A glutamate on a strand, surrounded by other acidic side chains, is the landmark of this site on a putative pterin-4-alpha-carbinolamine dehydratase from Flavobacteriaceae. Binding effects in this document are predictions, and the structures too are computed rather than measured.

Target: MTLLTQDAIEKKLLRFPDWEYYENAIHVEFEFDNFKDCFSAMSRIAFECEAQNHHPNWTNVYNILTISLSTHSANGVTEKDFKLAEAIETIVEVQE

Starting antibody Fv: VH: DVQLQESGPSLVKPSQTLSLTCSVTGDFVANRYWSWIRKFPGNRLEYMGYVSLSGKAVYNPSLKSRISITRDTSKNQYYLDLNSVTTEDTATYYCANFSGRYWGQGTLVTVSA VL: DIVLTQSPATLSVTPGNSVSLSCRASQSVGRKLHWYQQKSHESPRLLIKYASTRRSGIPSRFRGRGRGTRFRLSINSVETEDFGMYFCQQRYTKPRTFGGGTKLEIK

This is the structural model for those sequences.
């Protein structure tokens, strides 16, 4: 489990254009058409989090889902965060 | 529903700073990511950048030495400052939320002596 | 930057006929390709998300398809309200970029 440098994080984020690095985490906002779609996506994401044993700090307000990923045991961002971010993007893309 | 409206000068002289305001109603600026996009004569669109929930901005590299996107959550507004403008910065400027679901009506800014 | 090339630049059509608009990316963007419509004196309107998903409220006559580098937007039985500009946008890598647009006009 290797803590990524800021340069490495920014390079990876080129493939995640809606995500950004700040406050020692990578962050994204998703907007769905309605609450049902947002919650459905969250449910699918939750199963993936369990499969990877890696969990986000996230907030949902109606149709907006905000997600922050970091690796607490490494005190920063690691490859696990990007692995989960990729799965999250796939889940949102497929549902949409 | 969320509504956005651009405001600011329609004419700016070369070498000056272009400053625009986006006023938001129907949601809080603090709750979303917000963008600026511009459309040049000839229908070319350019994504200029956005400001995130933390108030930090991300810019198109082509503009990063000249652009600033900021917000004022107490006024429910966010802003575009573009420094050292030239006639090539003449465009219609749009504010939009990050997902592209909501757009302002656009404001034409002409840069000329 | 990822360059998006739209063709044709202008497409003239009689209402009731169907059209297909092309967007080609300089490198793969997966399915992170979105379509906007912009009518005269209006703001861009998001039509299609993720290559093929219509935004809620968009008529079923609009259909998107493609992945990777080749994308198309089809409009079946064009209506008079459909005339205007159409832009593709990629969200695969920073910065987000737009195609040069296709003007859909009455024949």
């Amino acid at each position: 489990m290797t803590l990524l440098t800021q340069d490495a994080i920014e390079k990876k984020l080129l493939r995640f254009p809606d995500w950004e690095y700040y406050e020692n985490a990578i962050h994204v906002e998703f907007e769905f058409d309605n609450f049902k779609d947002c919650f459905s996506a969250m449910s699918r994401i939750a199963f993936e989090c369990e499969a990877q044993n890696h969990h986000p700090n996230w907030t949902n307000v109606y149709n907006i889902l905000t997600i922050s990923l970091s690796t607490h045991s490494a005190n920063g961002v690691t490859e696990k965060d990007f692995k989960l971010a990729e799965a999250i993007e796939t889940i949102v893309e497929v549902q949409e | 529903d969320v509504q956005l409206q651009e405001s600011g000068p329609s004419l700016v002289k070369p070498s000056q700073t272009l400053s625009l305001t986006c006023s938001v109603t129907g949601d809080f600026v603090a709750n979303r990511y917000w963008s600026w996009i511009r459309k040049f004569p000839g229908n070319r669109l350019e994504y200029m950048g956005y400001v995130s929930l933390s108030g930090k901005a991300v810019y198109n590299p082509s503009l990063k030495s000249r652009i600033s996107i900021t917000r004022d959550t107490s006024k429910n507004q966010y802003y575009l400052d573009l420094n050292s403008v030239t006639t090539e910065d003449t465009a219609t400027y749009y504010c939009a939320n990050f997902s592209g679901r909501y757009w302002g009506q656009g404001t034409l800014v002409t840069v000329s002596a | 930057d990822i360059v998006l090339t739209q063709s044709p630049a202008t497409l003239s059509v009689t209402p009731g006929n169907s059209v297909s608009l092309s967007c080609r990316a300089s490198q793969s963007v997966g399915r992170k390709l979105h379509w906007y419509q912009q009518k005269s004196h209006e703001s861009p309107r998001l039509l299609i998300k993720y290559a093929s998903t219509r935004r809620s409220g968009i008529p079923s006559r609009f259909r998107g398809r493609g992945r990777g580098t080749r994308f198309r937007l089809s409009i079946n039985s064009v209506e008079t309200e459909d005339f205007g500009m159409y832009f593709c946008q990629q969200r695969y890598t920073k910065p987000r970029t737009f195609g040069g647009g296709t003007k859909l006009e009455i024949k």

That glutamate is Glu31. Antibody residues carry a VH or VL label and are numbered sequentially along each chain; unlabelled residues are the target's. Each mutant is made from, and compared with, the best design so far: the template.

Problem: What happens on changing VH tyrosine 102 to isoleucine in CDR-H3 and VL lysine 49 to phenylalanine in the framework?

Solution: Predicted affinity is lower. VH Tyr102 only grazes Glu31, but VL Lys49 forms salt bridges with Asp33 and Glu96, which phenylalanine cannot. That loss is a plausible cause, though the mutant has no reliable pose to inspect.

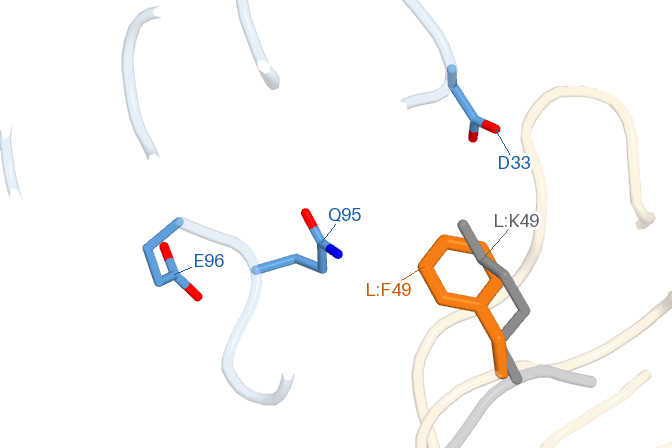
VL lysine 49 to phenylalanine near Asp33, Gln95 and Glu96, with the old side chain gray, the new one orange and target residues blue. Only one of the repeated predictions is pictured each time, with dashes for its possible hydrogen bonds; the text follows the consensus of the predictions, so the two can differ.

Problem: How does the design take VL serine 56 to arginine in CDR-L2 with VL lysine 94 to tryptophan in CDR-L3?

Solution: The pair is predicted to be highly damaging. In the template, VL Ser56 rests on Asp33 and hydrogen-bonds to it through its own backbone, while VL Lys94 lies against Pro17 and bonds to the Trp19 backbone. Either bulkier replacement might crowd its site, but the mutant cannot be placed with confidence.

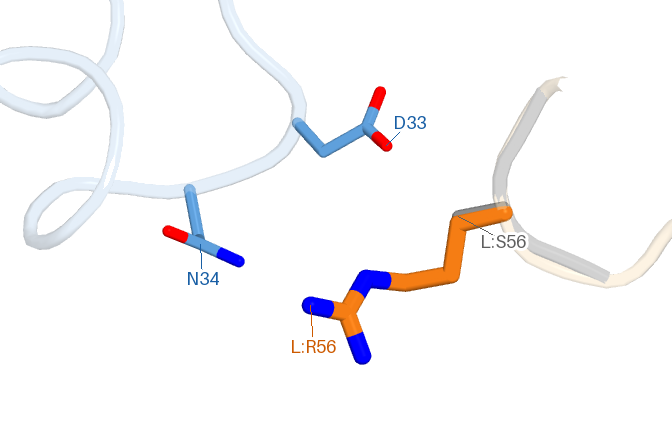
VL serine 56 to arginine near Asp33 and Asn34, with the mutant overlaid on the template's pose.

Problem: What about VH arginine 32 to asparagine in CDR-H1 and VL arginine 31 to histidine in CDR-L1?

Solution: Predicted binding is reduced. VH Arg32 pairs with Glu31 and leans on Ile64, and VL Arg31 lies against Glu93. Both replacements are shorter and largely uncharged, which may weaken attraction to this acidic surface. Their contacts are uncertain.

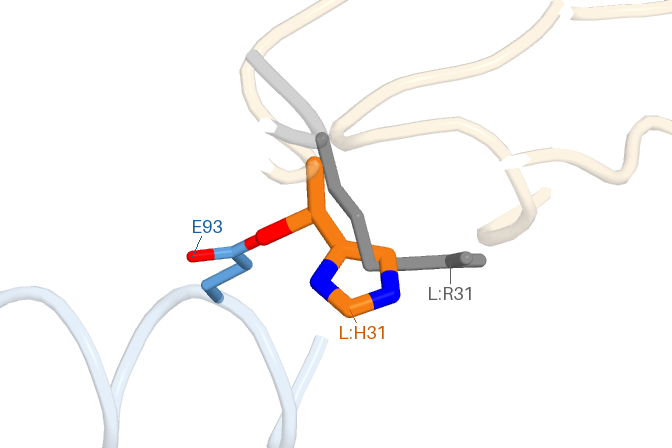
VL arginine 31 to histidine near Glu93.

Problem: What follows from VH arginine 101 to aspartate in CDR-H3 plus VL tyrosine 92 to methionine in CDR-L3?

Solution: This is predicted to destabilize the complex severely. VH Arg101 forms a salt bridge with Glu31 and bonds to the Phe32 backbone, whereas VL Tyr92 only skims Leu14 through Pro17. No dependable pose emerges, but repulsion between aspartate and Glu31 is the natural suspect.

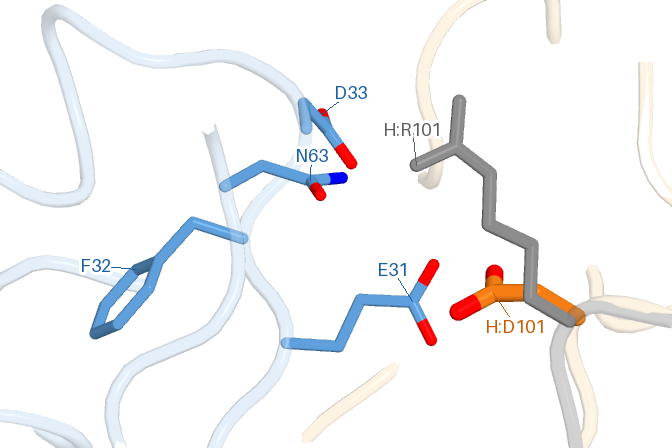
VH arginine 101 to aspartate near Glu31, Phe32 and Asp33, overlaid on the template's pose.

Problem: How do VH tyrosine 33 to threonine in CDR-H1 and VH lysine 56 to isoleucine in CDR-H2 fare?

Solution: Predicted affinity is much higher, and this mutant becomes the template. VH Thr33 gives up the tyrosine's packing on Glu29 but keeps the hydrogen bond from its own backbone. VH Ile56 lies against Tyr22, as the lysine did. A hydrophobic side chain may suit that ring better, but the contacts do not explain so large a gain or show which substitution supplies it.

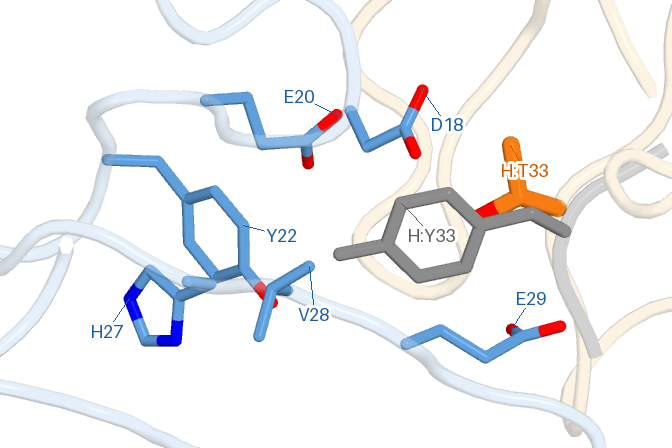
VH tyrosine 33 to threonine near Glu20, Tyr22 and Glu29.

Problem: What comes of VL threonine 53 to tyrosine in CDR-L2 with VL threonine 93 to asparagine in CDR-L3?

Solution: The combination is predicted to be deleterious. VL Thr53 touches Glu96 and bonds to its backbone; the longer tyrosine instead bonds to Asp37 and rests on Gln95. VL residue 93 brushes Leu14, Arg15 and Pro17 before and after. Either substitution could be responsible.

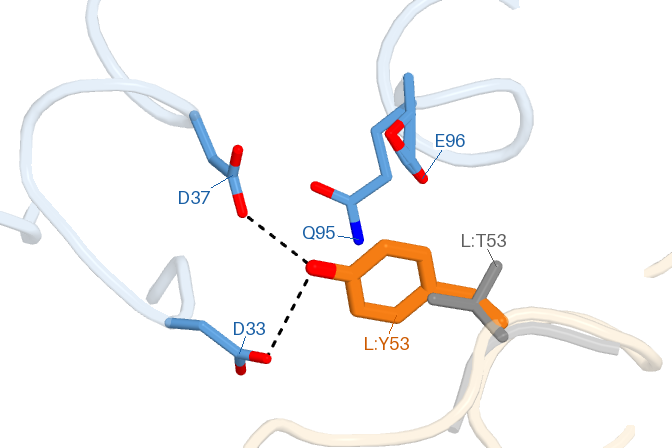
VL threonine 53 to tyrosine near Asp37, Gln95 and Glu96.

Problem: What does VH serine 99 to asparagine do in CDR-H3?

Solution: It lowers predicted affinity. Asparagine still touches Glu31 but loses the serine's hydrogen bond, suggesting that a short hydroxyl has the geometry to reach this carboxylate. Glu20 also changes partners, leaving VH Ser52 for VH Tyr50 and VL Lys94.

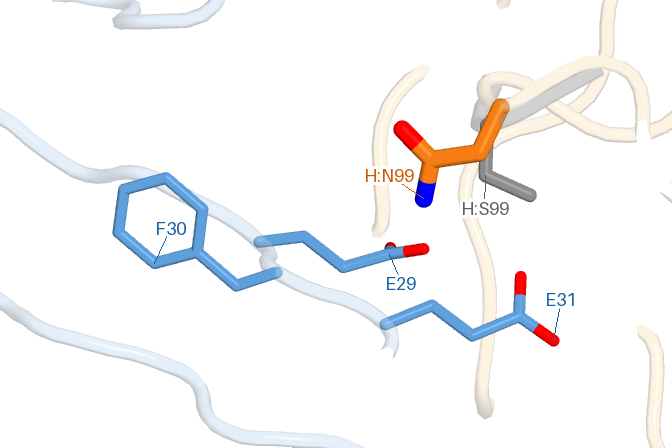
VH serine 99 to asparagine near Glu29, Phe30 and Glu31.

Problem: And VL threonine 93 to serine, alone in CDR-L3?

Solution: Predicted binding is reduced. Removing the methyl group loses a faint touch on Arg15 and keeps those on Leu14 and Pro17, too little to explain the result. Threonine's branching may help shape the loop.

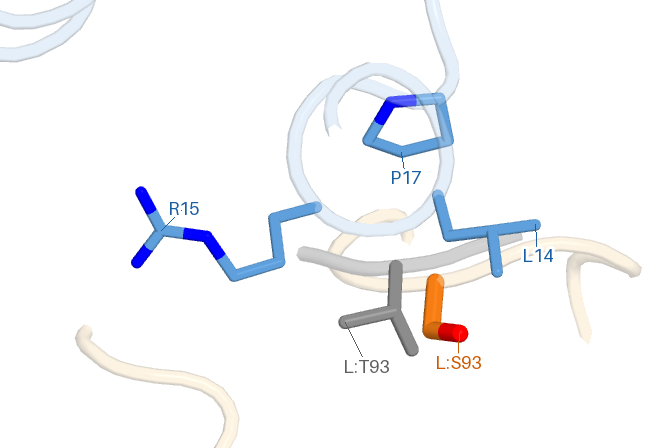
VL threonine 93 to serine near Leu14, Arg15 and Pro17.

Problem: What is the effect of VH serine 52 to glycine in CDR-H2 with VH arginine 101 to threonine in CDR-H3?

Solution: The pair is predicted to be beneficial and joins the template. VH Gly52 loses the serine's hydrogen bond to Glu20. VH Thr101 stays against Glu31, exchanging a salt bridge for a hydrogen bond. A compact, neutral donor may serve this glutamate well, though the glycine could also account for the gain.

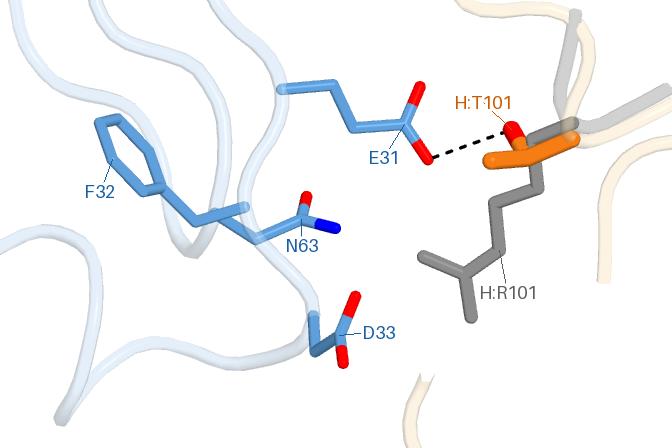
VH arginine 101 to threonine near Glu31, Phe32 and Asp33.

Problem: How does VL threonine 53 to asparagine play out in CDR-L2?

Solution: Predicted binding is improved, so the template takes this substitution too. By now the threonine only grazes Glu93 and Gln95, whereas asparagine bonds to the Glu93 backbone. Its amide seems well placed for this helix end, even though VL Thr93 loses a bond this template had to the Leu14 backbone.

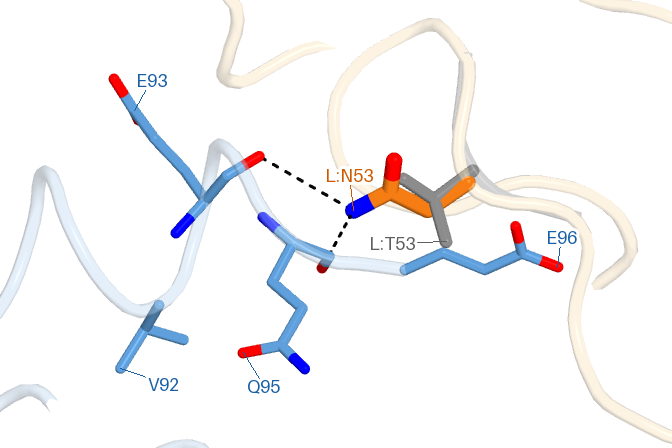
VL threonine 53 to asparagine near Val92, Glu93 and Gln95.

Problem: What happens with VL serine 56 to proline in CDR-L2?

Solution: Proline is predicted to destabilize the complex. It still rests on Asp33 but lacks a backbone NH, and the hydrogen bond disappears. That loss probably outweighs the gains elsewhere, which include a salt bridge from VL Arg55 to Asp33.

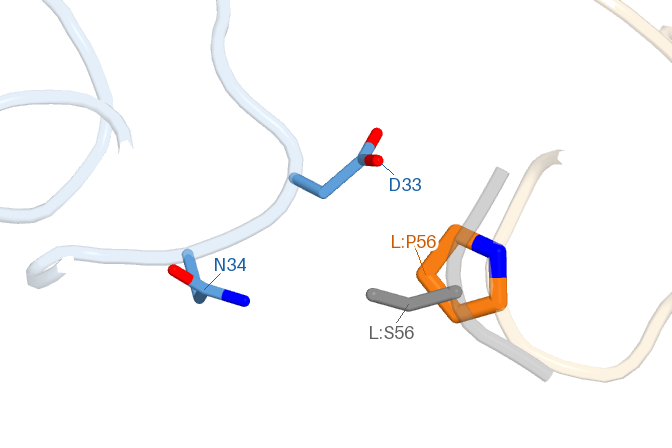
VL serine 56 to proline near Asp33 and Asn34.

Problem: What about VH phenylalanine 28 to serine in CDR-H1?

Solution: It is predicted to be neutral, and the template stays. Neither side chain keeps a lasting contact with the target, which probably explains the indifference.

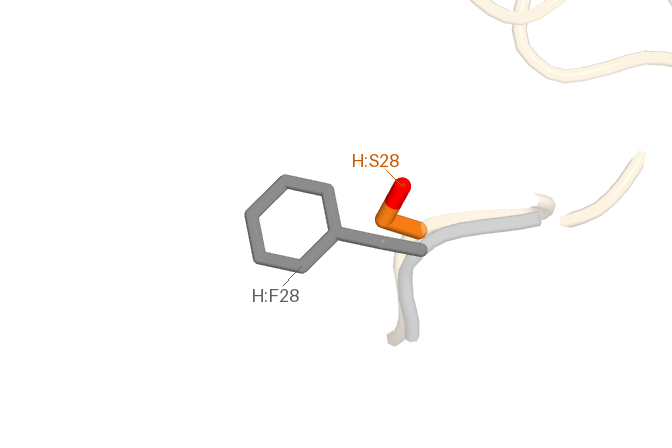
VH phenylalanine 28 to serine, with no target residue close enough to draw.

Problem: How do VL glycine 30 to glutamate in CDR-L1 and VL lysine 94 to arginine in CDR-L3 fare together?

Solution: Predicted affinity is lower. VL Arg94 keeps the lysine's contact with Pro17, adds packing on Leu14 and bonds to the Leu14 and Trp19 backbones. However, VL Glu30 puts a negative charge near Glu93, where glycine made no stable contact, and VL Lys32 loses its salt bridge with Glu89. The charge effects may dominate.

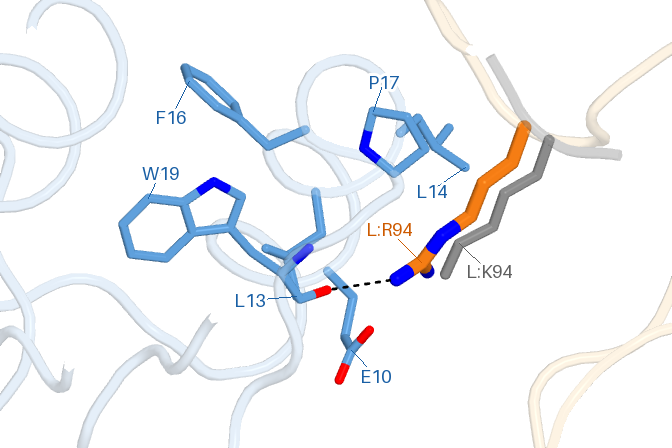
VL lysine 94 to arginine near Leu14, Pro17 and Trp19.

Problem: Within CDR-H3, what follows from VH phenylalanine 98 to lysine and VH threonine 101 to arginine?

Solution: The pair is predicted to be damaging. VH Lys98 sits on Asp18, as phenylalanine did, and adds a bond to its backbone. VH Arg101 restores the Glu31 salt bridge and bonds to the Phe32 and Asp33 backbones. These richer contacts do not explain the decline; the cost of stripping water from charged groups might.

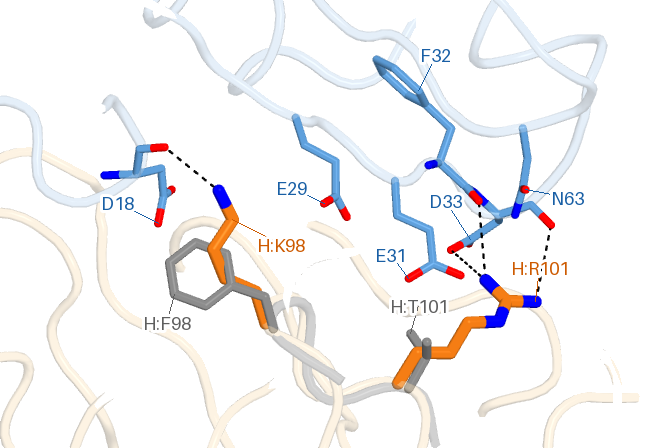
VH threonine 101 to arginine and VH phenylalanine 98 to lysine near Asp18, Glu31 and Asp33.

Problem: What comes of VH glycine 52 to arginine in CDR-H2 with VL lysine 94 to glycine in CDR-L3?

Solution: Predicted binding is reduced. Where glycine hardly reached Glu20, VH Arg52 forms a salt bridge and also bonds to the Trp19 backbone. VL Gly94 loses nearly all the lysine's contact with Pro17. Lost packing or a costly fit for the arginine could each be the cause.

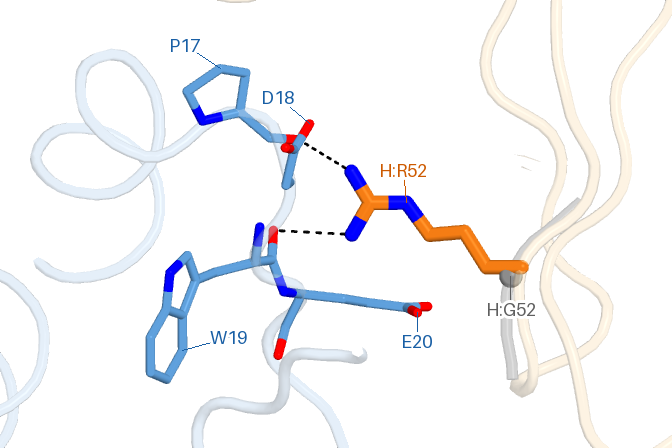
VH glycine 52 to arginine near Asp18, Trp19 and Glu20.

Problem: What does VL lysine 32 to proline do in CDR-L1?

Solution: It is predicted to be deleterious. The salt bridge with Glu89 gives way to packing on Glu93, apparently a poor exchange, and proline may also constrain the loop.

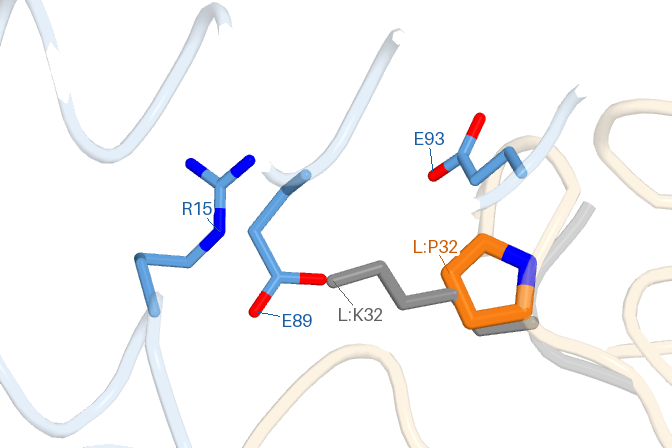
VL lysine 32 to proline near Arg15, Glu89 and Glu93.

The best design overall carries VH Thr33, Gly52, Ile56 and Thr101 with VL Asn53. Its predicted binding is much improved over the start, and its interface is modelled with confidence.

Final design: VH: DVQLQESGPSLVKPSQTLSLTCSVTGDFVANRTWSWIRKFPGNRLEYMGYVGLSGIAVYNPSLKSRISITRDTSKNQYYLDLNSVTTEDTATYYCANFSGTYWGQGTLVTVSA VL: DIVLTQSPATLSVTPGNSVSLSCRASQSVGRKLHWYQQKSHESPRLLIKYASNRRSGIPSRFRGRGRGTRFRLSINSVETEDFGMYFCQQRYTKPRTFGGGTKLEIK

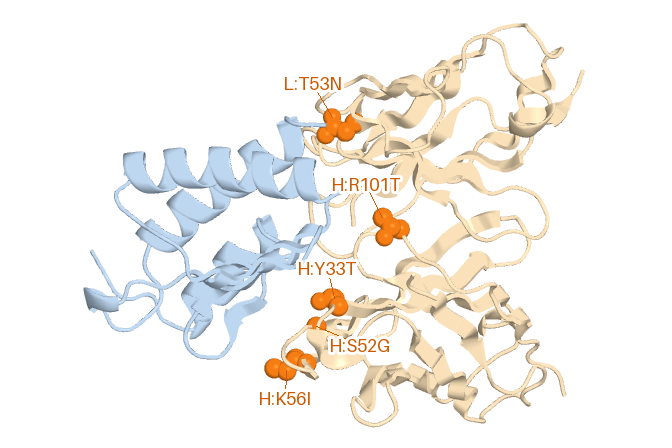
The final complex, with the target pale blue, the binder pale orange and the side chains that differ from the start as orange spheres.

For this target, the predictions favor compact, neutral hydrogen-bond donors around Glu31, supplied by VH Asn97, Ser99 and Thr101. Positive side chains meet other acids: VL Lys32 at Glu89, VL Lys49 at Asp33 and VL Arg96 at Asp18. VL Ser56 offers Asp33 a backbone NH, and the amide of VL Asn53 reaches the Glu93 backbone. Packing comes from VH Arg32 on Ile64, VH Phe98 on Asp18, VL Tyr50 on Val92 and Glu93, and VL Lys94 on Pro17. VH Thr33 and Ile56 are favored as a pair, as are VH Gly52 and Thr101.

The predictions discourage proline at VL 32 or 56, asparagine at VH 99 and serine at VL 93. Less certainly, since these changes came in pairs, they argue against acids near Glu31 or Glu93 and against replacing VL Lys94. Acidic as the site is, an extra salt bridge does not guarantee higher predicted affinity.